# Minibinder mutations against a TetR family regulator

The target is a TetR family transcriptional regulator from Mycobacteriales.

Target sequence: MRSGEGTAVGEGTATPEERIADAVLELLRRKGPKAVTIEAVAAHTGMARTTIYRRYRDRDEMLTAVMEPIAQPSPPAPDATAQQVLTWLAEQSLRSVDGGVGFGGLAALVTDADPAFTGLIRSVLVRHRSTLTDVVRHHITRGLVRADLDVETFLDCIVGAYFAERARSGDIDAGWNERVAQTLLPAFVQP

Starting binder, the first reference: NGAEVQRIYNKGLRHAFAAFLRYLNATDVAKEIRRLQRELRTAGGRRGARIRAKLRTNRDDFRRAVRQFYEYLDRAIELLREAARRA

The predicted pose of the binder on its target:
Amino acid sequence: MRSGEGTAVGEGTATPEERIADAVLELLRRKGPKAVTIEAVAAHTGMARTTIYRRYRDRDEMLTAVMEPIAQPSPPAPDATAQQVLTWLAEQSLRSVDGGVGFGGLAALVTDADPAFTGLIRSVLVRHRSTLTDVVRHHITRGLVRADLDVETFLDCIVGAYFAERARSGDIDAGWNERVAQTLLPAFVQP
Amino acid sequence: NGAEVQRIYNKGLRHAFAAFLRYLNATDVAKEIRRLQRELRTAGGRRGARIRAKLRTNRDDFRRAVRQFYEYLDRAIELLREAARRA
């Protein structure tokens, strides 16, 4: 398994777009939206500003392009079991924060400190949640997931578990997805 | 009116939550600083210089997160006190 310390893996083979996206998200998570400028991204990546402008007309286009994949996570495998779907849900909740907007982005969102930027983040997260909801409803039609599941409350439980773990231990360990999935599975599937 | 008091109170709570988020951000940066300090103990030359540069960046980030924590917390307190005065 690729469970190791995959830090820096693929760094030398990352595309310019991937490097820009990583820089944008890192600046957002660590420092908040005001820190995300073309100049800061250039400094972070070592790219000339002209290289970045060749790809994105301005900051808003860059942010929109970088944020879009968060709104559209790759779905679980077509033959996924109920437990695999649930593990995937937990993973997407984790990725939308730790691998996505981070605490810096969330703080800006909840305070509406920069409405234009927080509007973008809010839109992305709303669509992210809609995508997760659509996946769950699809698996209801497959007969895997109970038809009477309160999908909104269920997703809120997963998000709540994430924040509780971060507050309690300061981290999310490698087994968190599986523990959440195993714990919540009886509420997810038909009795 | 009651609706206005509730809106101010809710805004205060949102700022308190933002302070909590910056606290979590600060703890993440503190962990990275400790990791880099451990690596520095066995690093010299160019690798040591690179680690020291990352430490400077992370220490700046830590100070920023702590400042932002207090800014959000102070705003939350101000809003909650305003809501209480209007109740």

All structures and outcomes here are model predictions, with no experimental test behind them.

Mutant 1. The binder is changed by mutating arginine 64 to tryptophan and tyrosine 72 to histidine, with no net effect on predicted binding. Both sit in helix 2. Neither this mutant nor the starting binder can be placed reliably on the target, so there are no contacts to interpret. The reference stays.

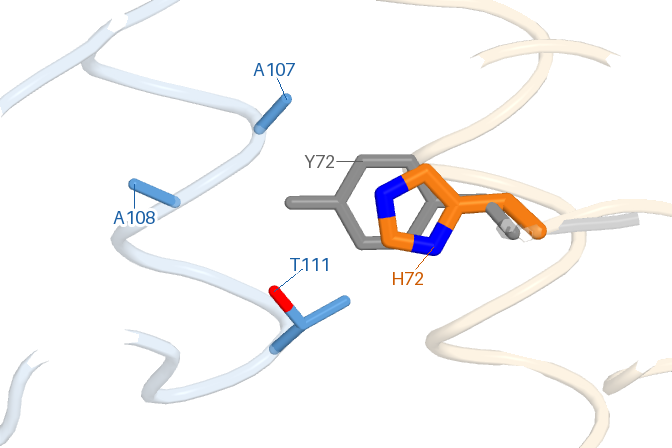
Tyrosine 72 to histidine, with the old side chain in gray, the new one in orange, and target Ala107, Ala108 and Thr111 in blue. The close-ups each come from a single predicted structure, whose polar contacts are dashed; the description keeps to bonds found in a majority of the models.

Mutant 2. Once arginine 14 to phenylalanine and asparagine 58 to serine are in the sequence, predicted affinity is lower. The mutations lie in helices 1 and 2, respectively. The binding geometry remains uncertain, so the loss has no structural explanation, and both are dropped.

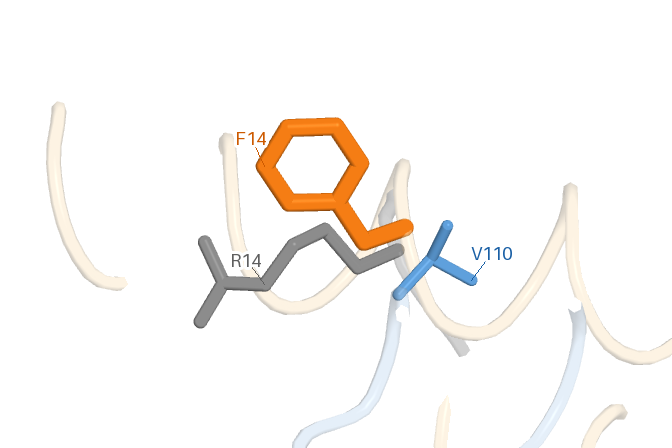
Arginine 14 to phenylalanine, shown with target Val110.

Mutant 3. Once threonine 27 to asparagine and arginine 64 to phenylalanine are made, the modelled interaction is strengthened. The binder now takes a defined position, with Phe64 against target Lys31, while Asn27 in helix 1 has no consistent partner. Removing a positive charge beside a lysine plausibly helps. However, tryptophan also removes it in mutant 1, where that pair brings no gain, and neither mutation here is tested alone. This mutant becomes the reference.

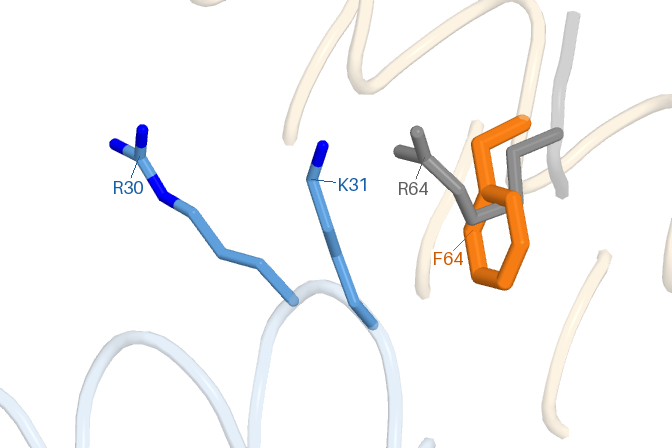
Arginine 64 to phenylalanine, shown with target Arg30 and Lys31.

Mutant 4. The variant with leucine 24 to lysine and asparagine 25 to aspartate is predicted to be a far weaker binder than the reference. In the reference, both helix 1 residues lie against target Phe103, and Leu24 also meets target Arg166. The mutant has no reliable placement. Charged side chains probably suit this aromatic surface poorly, and Lys24 may also repel Arg166. Neither mutation is kept.

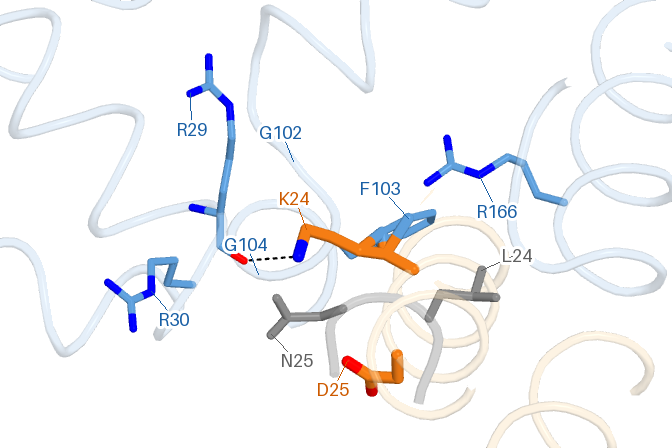
Leucine 24 to lysine and asparagine 25 to aspartate, with target residues including Arg29, Arg30, Phe103 and Arg166.

Mutant 5. Changing phenylalanine 17 to leucine and phenylalanine 64 to isoleucine has no net effect on computed binding. Leu17 in helix 1 still covers target Val110, and Ile64 still meets target Lys31. Binder Arg22 gains contact with target Ala107, and binder Gln68 a hydrogen bond to the backbone of target Lys31. Neither mutated site appears to need a ring, and the reference stands.

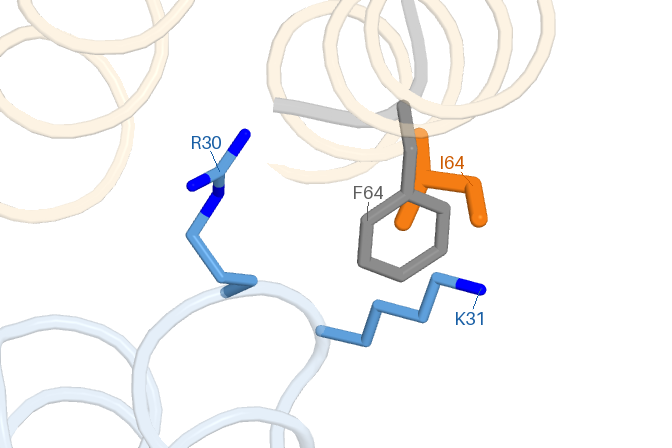
Phenylalanine 64 to isoleucine, shown with target Arg30 and Lys31.

Mutant 6. With tyrosine 72 to glutamine in the sequence, expected affinity is about unchanged. Tyr72 rests on target Ala107 and Thr111, whereas glutamine only grazes Thr111. Binder Leu21 and Arg22 pick up target Val110 and Ala107, respectively, and binder Asp28 replaces Asn25 against target Phe103. The tyrosine's packing seems either minor or readily compensated. Tyr72 stays.

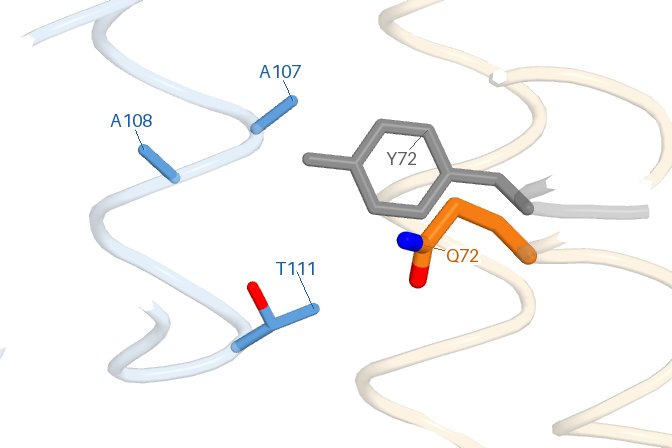
Tyrosine 72 to glutamine, shown with target Ala107, Ala108 and Thr111.

Mutant 7. Once the binder's lysine 31 is mutated to threonine, the predicted interaction is preserved as in the reference. This helix 1 lysine forms a salt bridge with target Asp171 and a hydrogen bond to the backbone of target Gly170. Threonine keeps neither, suggesting that they add little, perhaps because water competes for these groups. The mutation is not adopted.

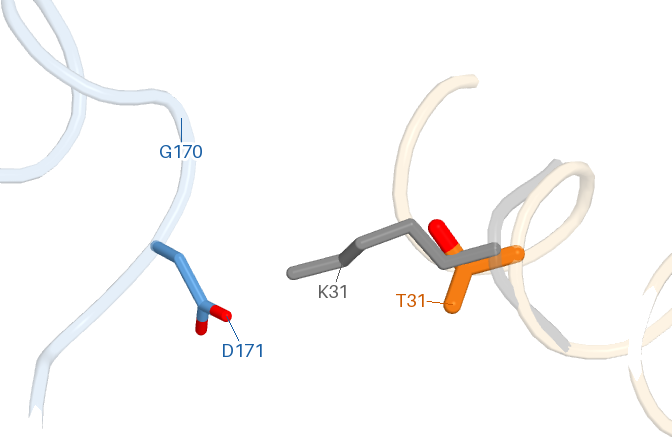
Binder lysine 31 to threonine, shown with target Gly170 and Asp171.

Mutant 8. The variant with asparagine 27 to glutamine and threonine 57 to phenylalanine is much like the reference in predicted binding. Gln27 brushes target Arg166 and Gly170, where asparagine has no steady contact. In helix 2, Phe57 trades threonine's marginal contact with target Arg30 for packing against target Glu26. These additions seem too peripheral to matter, and neither is kept.

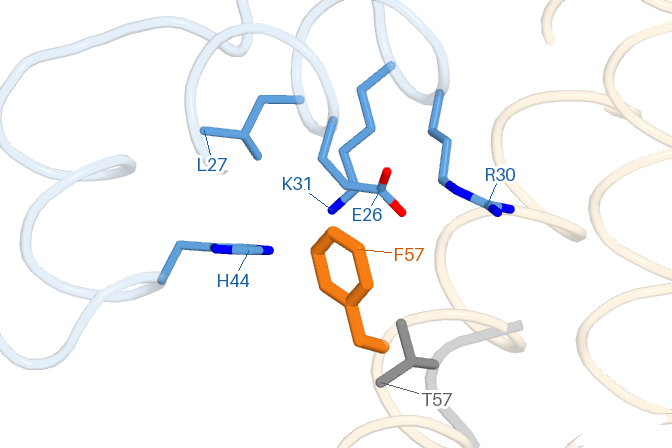
Threonine 57 to phenylalanine, with target residues including Glu26, Arg30 and His44.

Mutant 9. The binder is changed by mutating arginine 22 to tryptophan, and a large enhancement of predicted binding follows. Arg22, in helix 1, hydrogen-bonds to the backbone of target Arg30 and Lys31. Tryptophan instead packs against both and extends to target Gly104 and Ala107. Binder Asn25 gains a hydrogen bond to the backbone of target Arg29, and binder Val29 meets Arg30, although binder Tyr72 leaves Ala107. The broad indole probably helps by bridging two stretches of the target while removing a positive charge from a basic patch. This mutant becomes the reference.

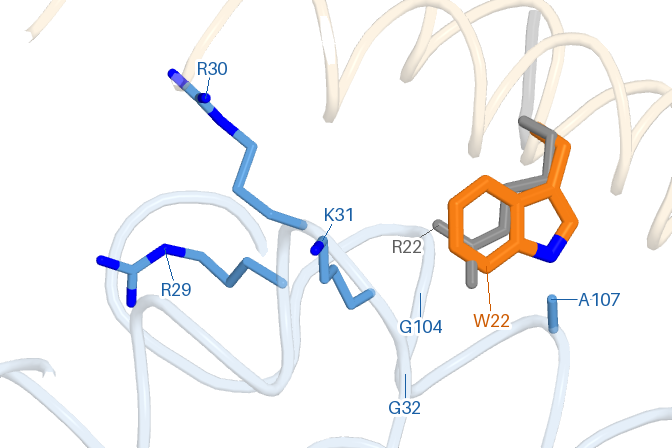
Arginine 22 to tryptophan, with target residues including Arg30, Lys31, Gly104 and Ala107.

Mutant 10. Once valine 29 to tyrosine is in the sequence, computed affinity is essentially unchanged. Val29 in helix 1 sits against target Arg30, which the larger tyrosine only skims, and binder Asn25 loses its bond to the backbone of target Arg29. The extra bulk apparently finds nothing to fill, and valine stays.

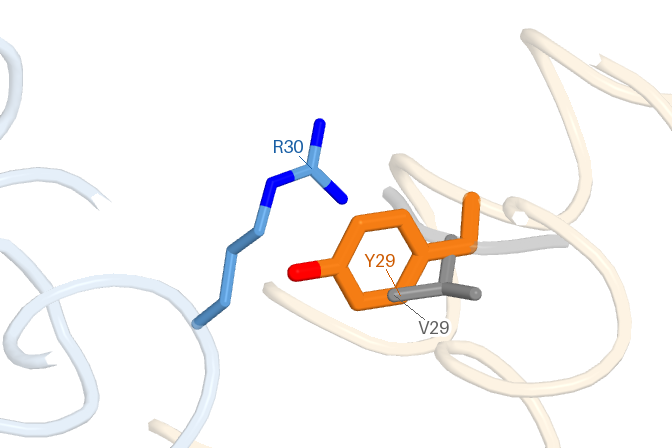
Valine 29 to tyrosine, shown with target Arg30.

Mutant 11. Once alanine 18 to isoleucine and asparagine 27 to histidine are made, the modelled interaction is severely undermined. Ala18 fits against target Ala107, but isoleucine meets target Val110 instead. His27 turns a light touch on target Gly170 into packing and a backbone hydrogen bond. Along helix 1, binder His15, Leu21 and Trp22 lose target Thr111, Phe163 and Arg30, respectively. Binder Lys31 now packs against target Asp171, but binder Asp28 also brings a like charge near that aspartate. The bulkier residue 18 may lever the helix out of place, though His27 could share the blame. Both are dropped.

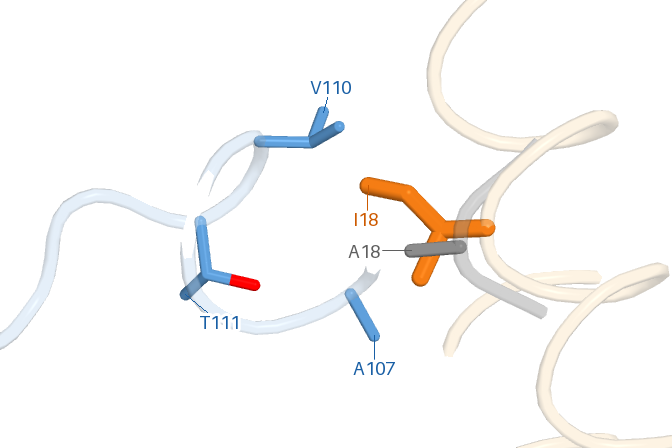
Alanine 18 to isoleucine, shown with target Ala107, Val110 and Thr111.

Mutant 12. The aspartate 61 to glutamate variant is predicted to bind about as well as the reference. Asp61 in helix 2 forms salt bridges with target Arg30 and Lys31. Glutamate still lies against Arg30, but loses the bridges and approaches the negative charge of target Glu26. That this costs so little suggests charge pairing is unimportant here. The reference is unchanged.

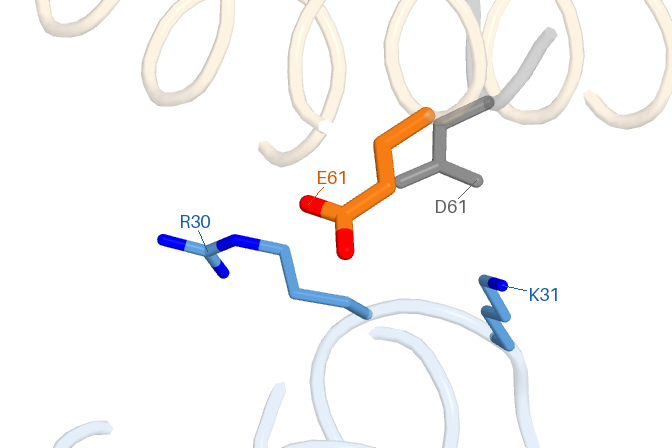
Aspartate 61 to glutamate, shown with target Arg30 and Lys31.

Mutant 13. Changing the binder's leucine 21 to arginine and lysine 31 to histidine greatly impairs predicted binding. Leu21 in helix 1 normally nestles among target Phe103, Leu106, Ala107 and Phe163, while binder Lys31 pairs with target Asp171. The mutant cannot be positioned with confidence. Since mutant 7 tolerates losing that lysine, a charge forced into the hydrophobic pocket is the likelier cause. Neither mutation is kept.

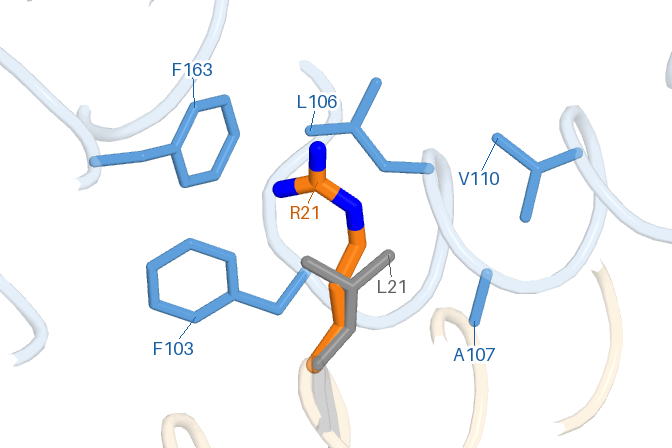
Leucine 21 to arginine, overlaid on the reference's pose, with target Phe103, Leu106, Ala107, Val110 and Phe163.

Mutant 14. With phenylalanine 17 to leucine alone in the sequence, expected affinity is about the same. Either side chain covers target Val110, although binder Leu21 slips from target Phe163 and binder Leu24 from target Arg166. As in mutant 5, a smaller hydrophobic residue seems sufficient. The reference keeps Phe17.

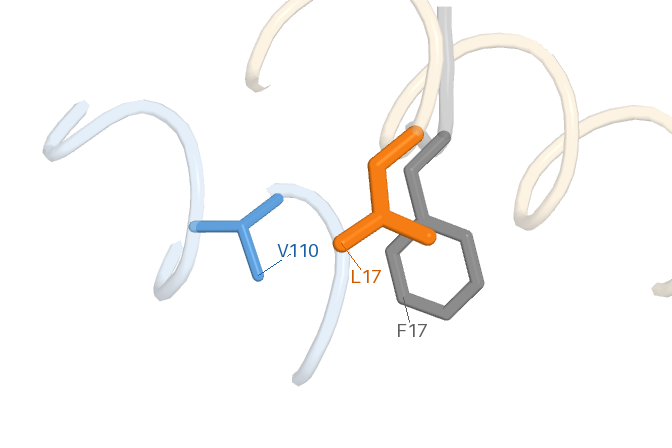
Phenylalanine 17 to leucine, shown with target Val110.

Mutant 15. Once arginine 14 to leucine and asparagine 58 to tyrosine are made, the computed interaction is roughly preserved. Arg14 packs against target Val110 and hydrogen-bonds to its backbone, whereas leucine only brushes it and target Thr111. Tyr58 gives up asparagine's hydrogen bond to target Arg30, and binder Asp61 loses its salt bridge to the same arginine. These polar links look dispensable, but the reference stays.

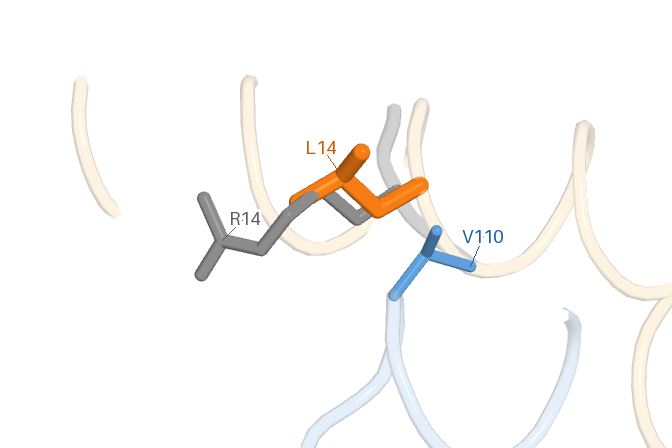
Arginine 14 to leucine, shown with target Val110.

Mutant 16. The variant with aspartate 61 to tryptophan and tyrosine 72 to asparagine is predicted to be a stronger binder than the reference. Trp61 exchanges salt bridges for packing across target Glu26, Arg30, Lys31 and His44, while Asn72 retains only a trace of tyrosine's contact with target Thr111. Binder Asn25 gains hydrogen bonds to the backbone and side chain of Arg30, as binder Asn58 loses its own to that arginine. Given the tolerance at position 72 in mutant 6, the indole lying over these long side chains is the likelier source of the gain, though it is not tested alone. Both mutations enter the reference.

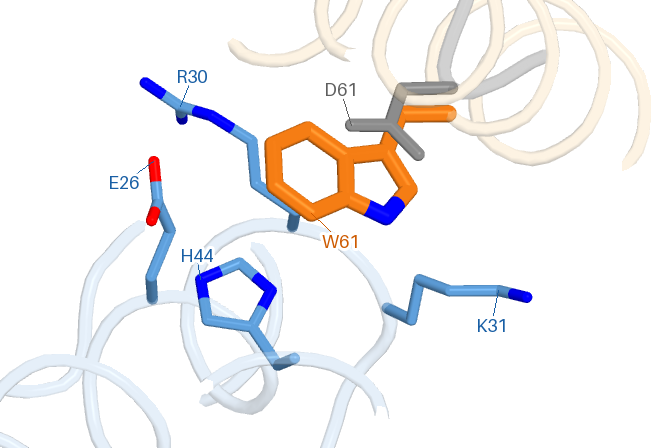
Aspartate 61 to tryptophan, shown with target Glu26, Arg30, Lys31 and His44.

Mutant 17. The binder is changed by mutating arginine 14 to phenylalanine and valine 29 to tyrosine, and a large impairment of predicted binding follows. Phe14 still meets target Val110 but lacks the backbone hydrogen bond, and Tyr29 still meets target Arg30. Binder Asn25 loses its bonds to Arg30, and binder Trp61 leaves target His44. Phe14 is suspect from mutant 2, although mutant 15 argues against the missing backbone bond as the reason. Tyr29, harmless in mutant 10, might instead disturb the newer arrangement around Arg30. The cause is unresolved, and both are dropped.

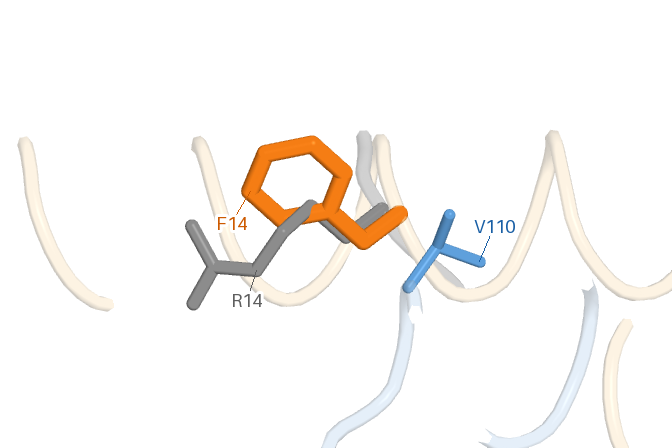
Arginine 14 to phenylalanine, shown with target Val110.

The best design overall is mutant 16, predicted to bind far better than the start and modelled with a confident interface. It carries arginine 22 to tryptophan, threonine 27 to asparagine, aspartate 61 to tryptophan, arginine 64 to phenylalanine and tyrosine 72 to asparagine.

Final sequence: NGAEVQRIYNKGLRHAFAAFLWYLNANDVAKEIRRLQRELRTAGGRRGARIRAKLRTNRDWFRFAVRQFYENLDRAIELLREAARRA

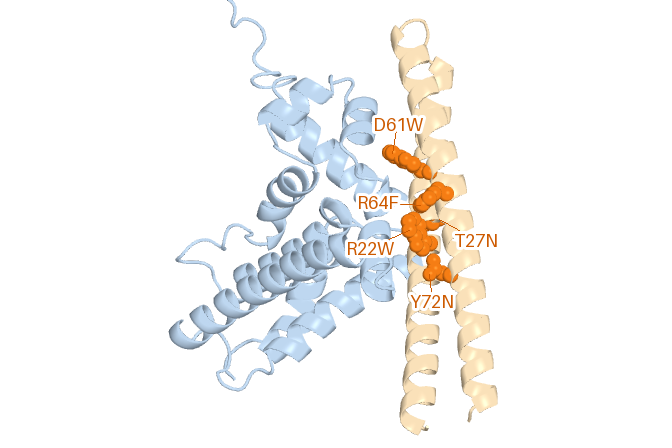
The whole final complex, with the target in pale blue, the binder in pale orange, and side chains that differ from the start as orange spheres.

The predictions favor a largely hydrophobic face on binder helix 1: Leu21 and Leu24 against target Phe103 and Phe163, Phe20 against target Ala167, a small Ala18 against target Ala107, and phenylalanine or leucine at 17 over target Val110. Around target Arg30 and Lys31, they favor broad, uncharged side chains. Binder Trp22 has the clearest support, while Trp61 and Phe64 on helix 2 come from paired mutations, and isoleucine also serves at 64. Binder Asn25 supplies hydrogen bonds to target Arg29 and Arg30.

Binder Asp28, Lys31 and Asp60 form salt bridges with target Arg166, Asp171 and Lys31, respectively, though the bridge to Asp171 appears optional and the others are not probed directly. Binder positions 57 and 72 look permissive. What the predictions disfavor, always on evidence from paired mutations, is charge at binder positions 21, 24 and 25, bulk at 18, and possibly phenylalanine at 14.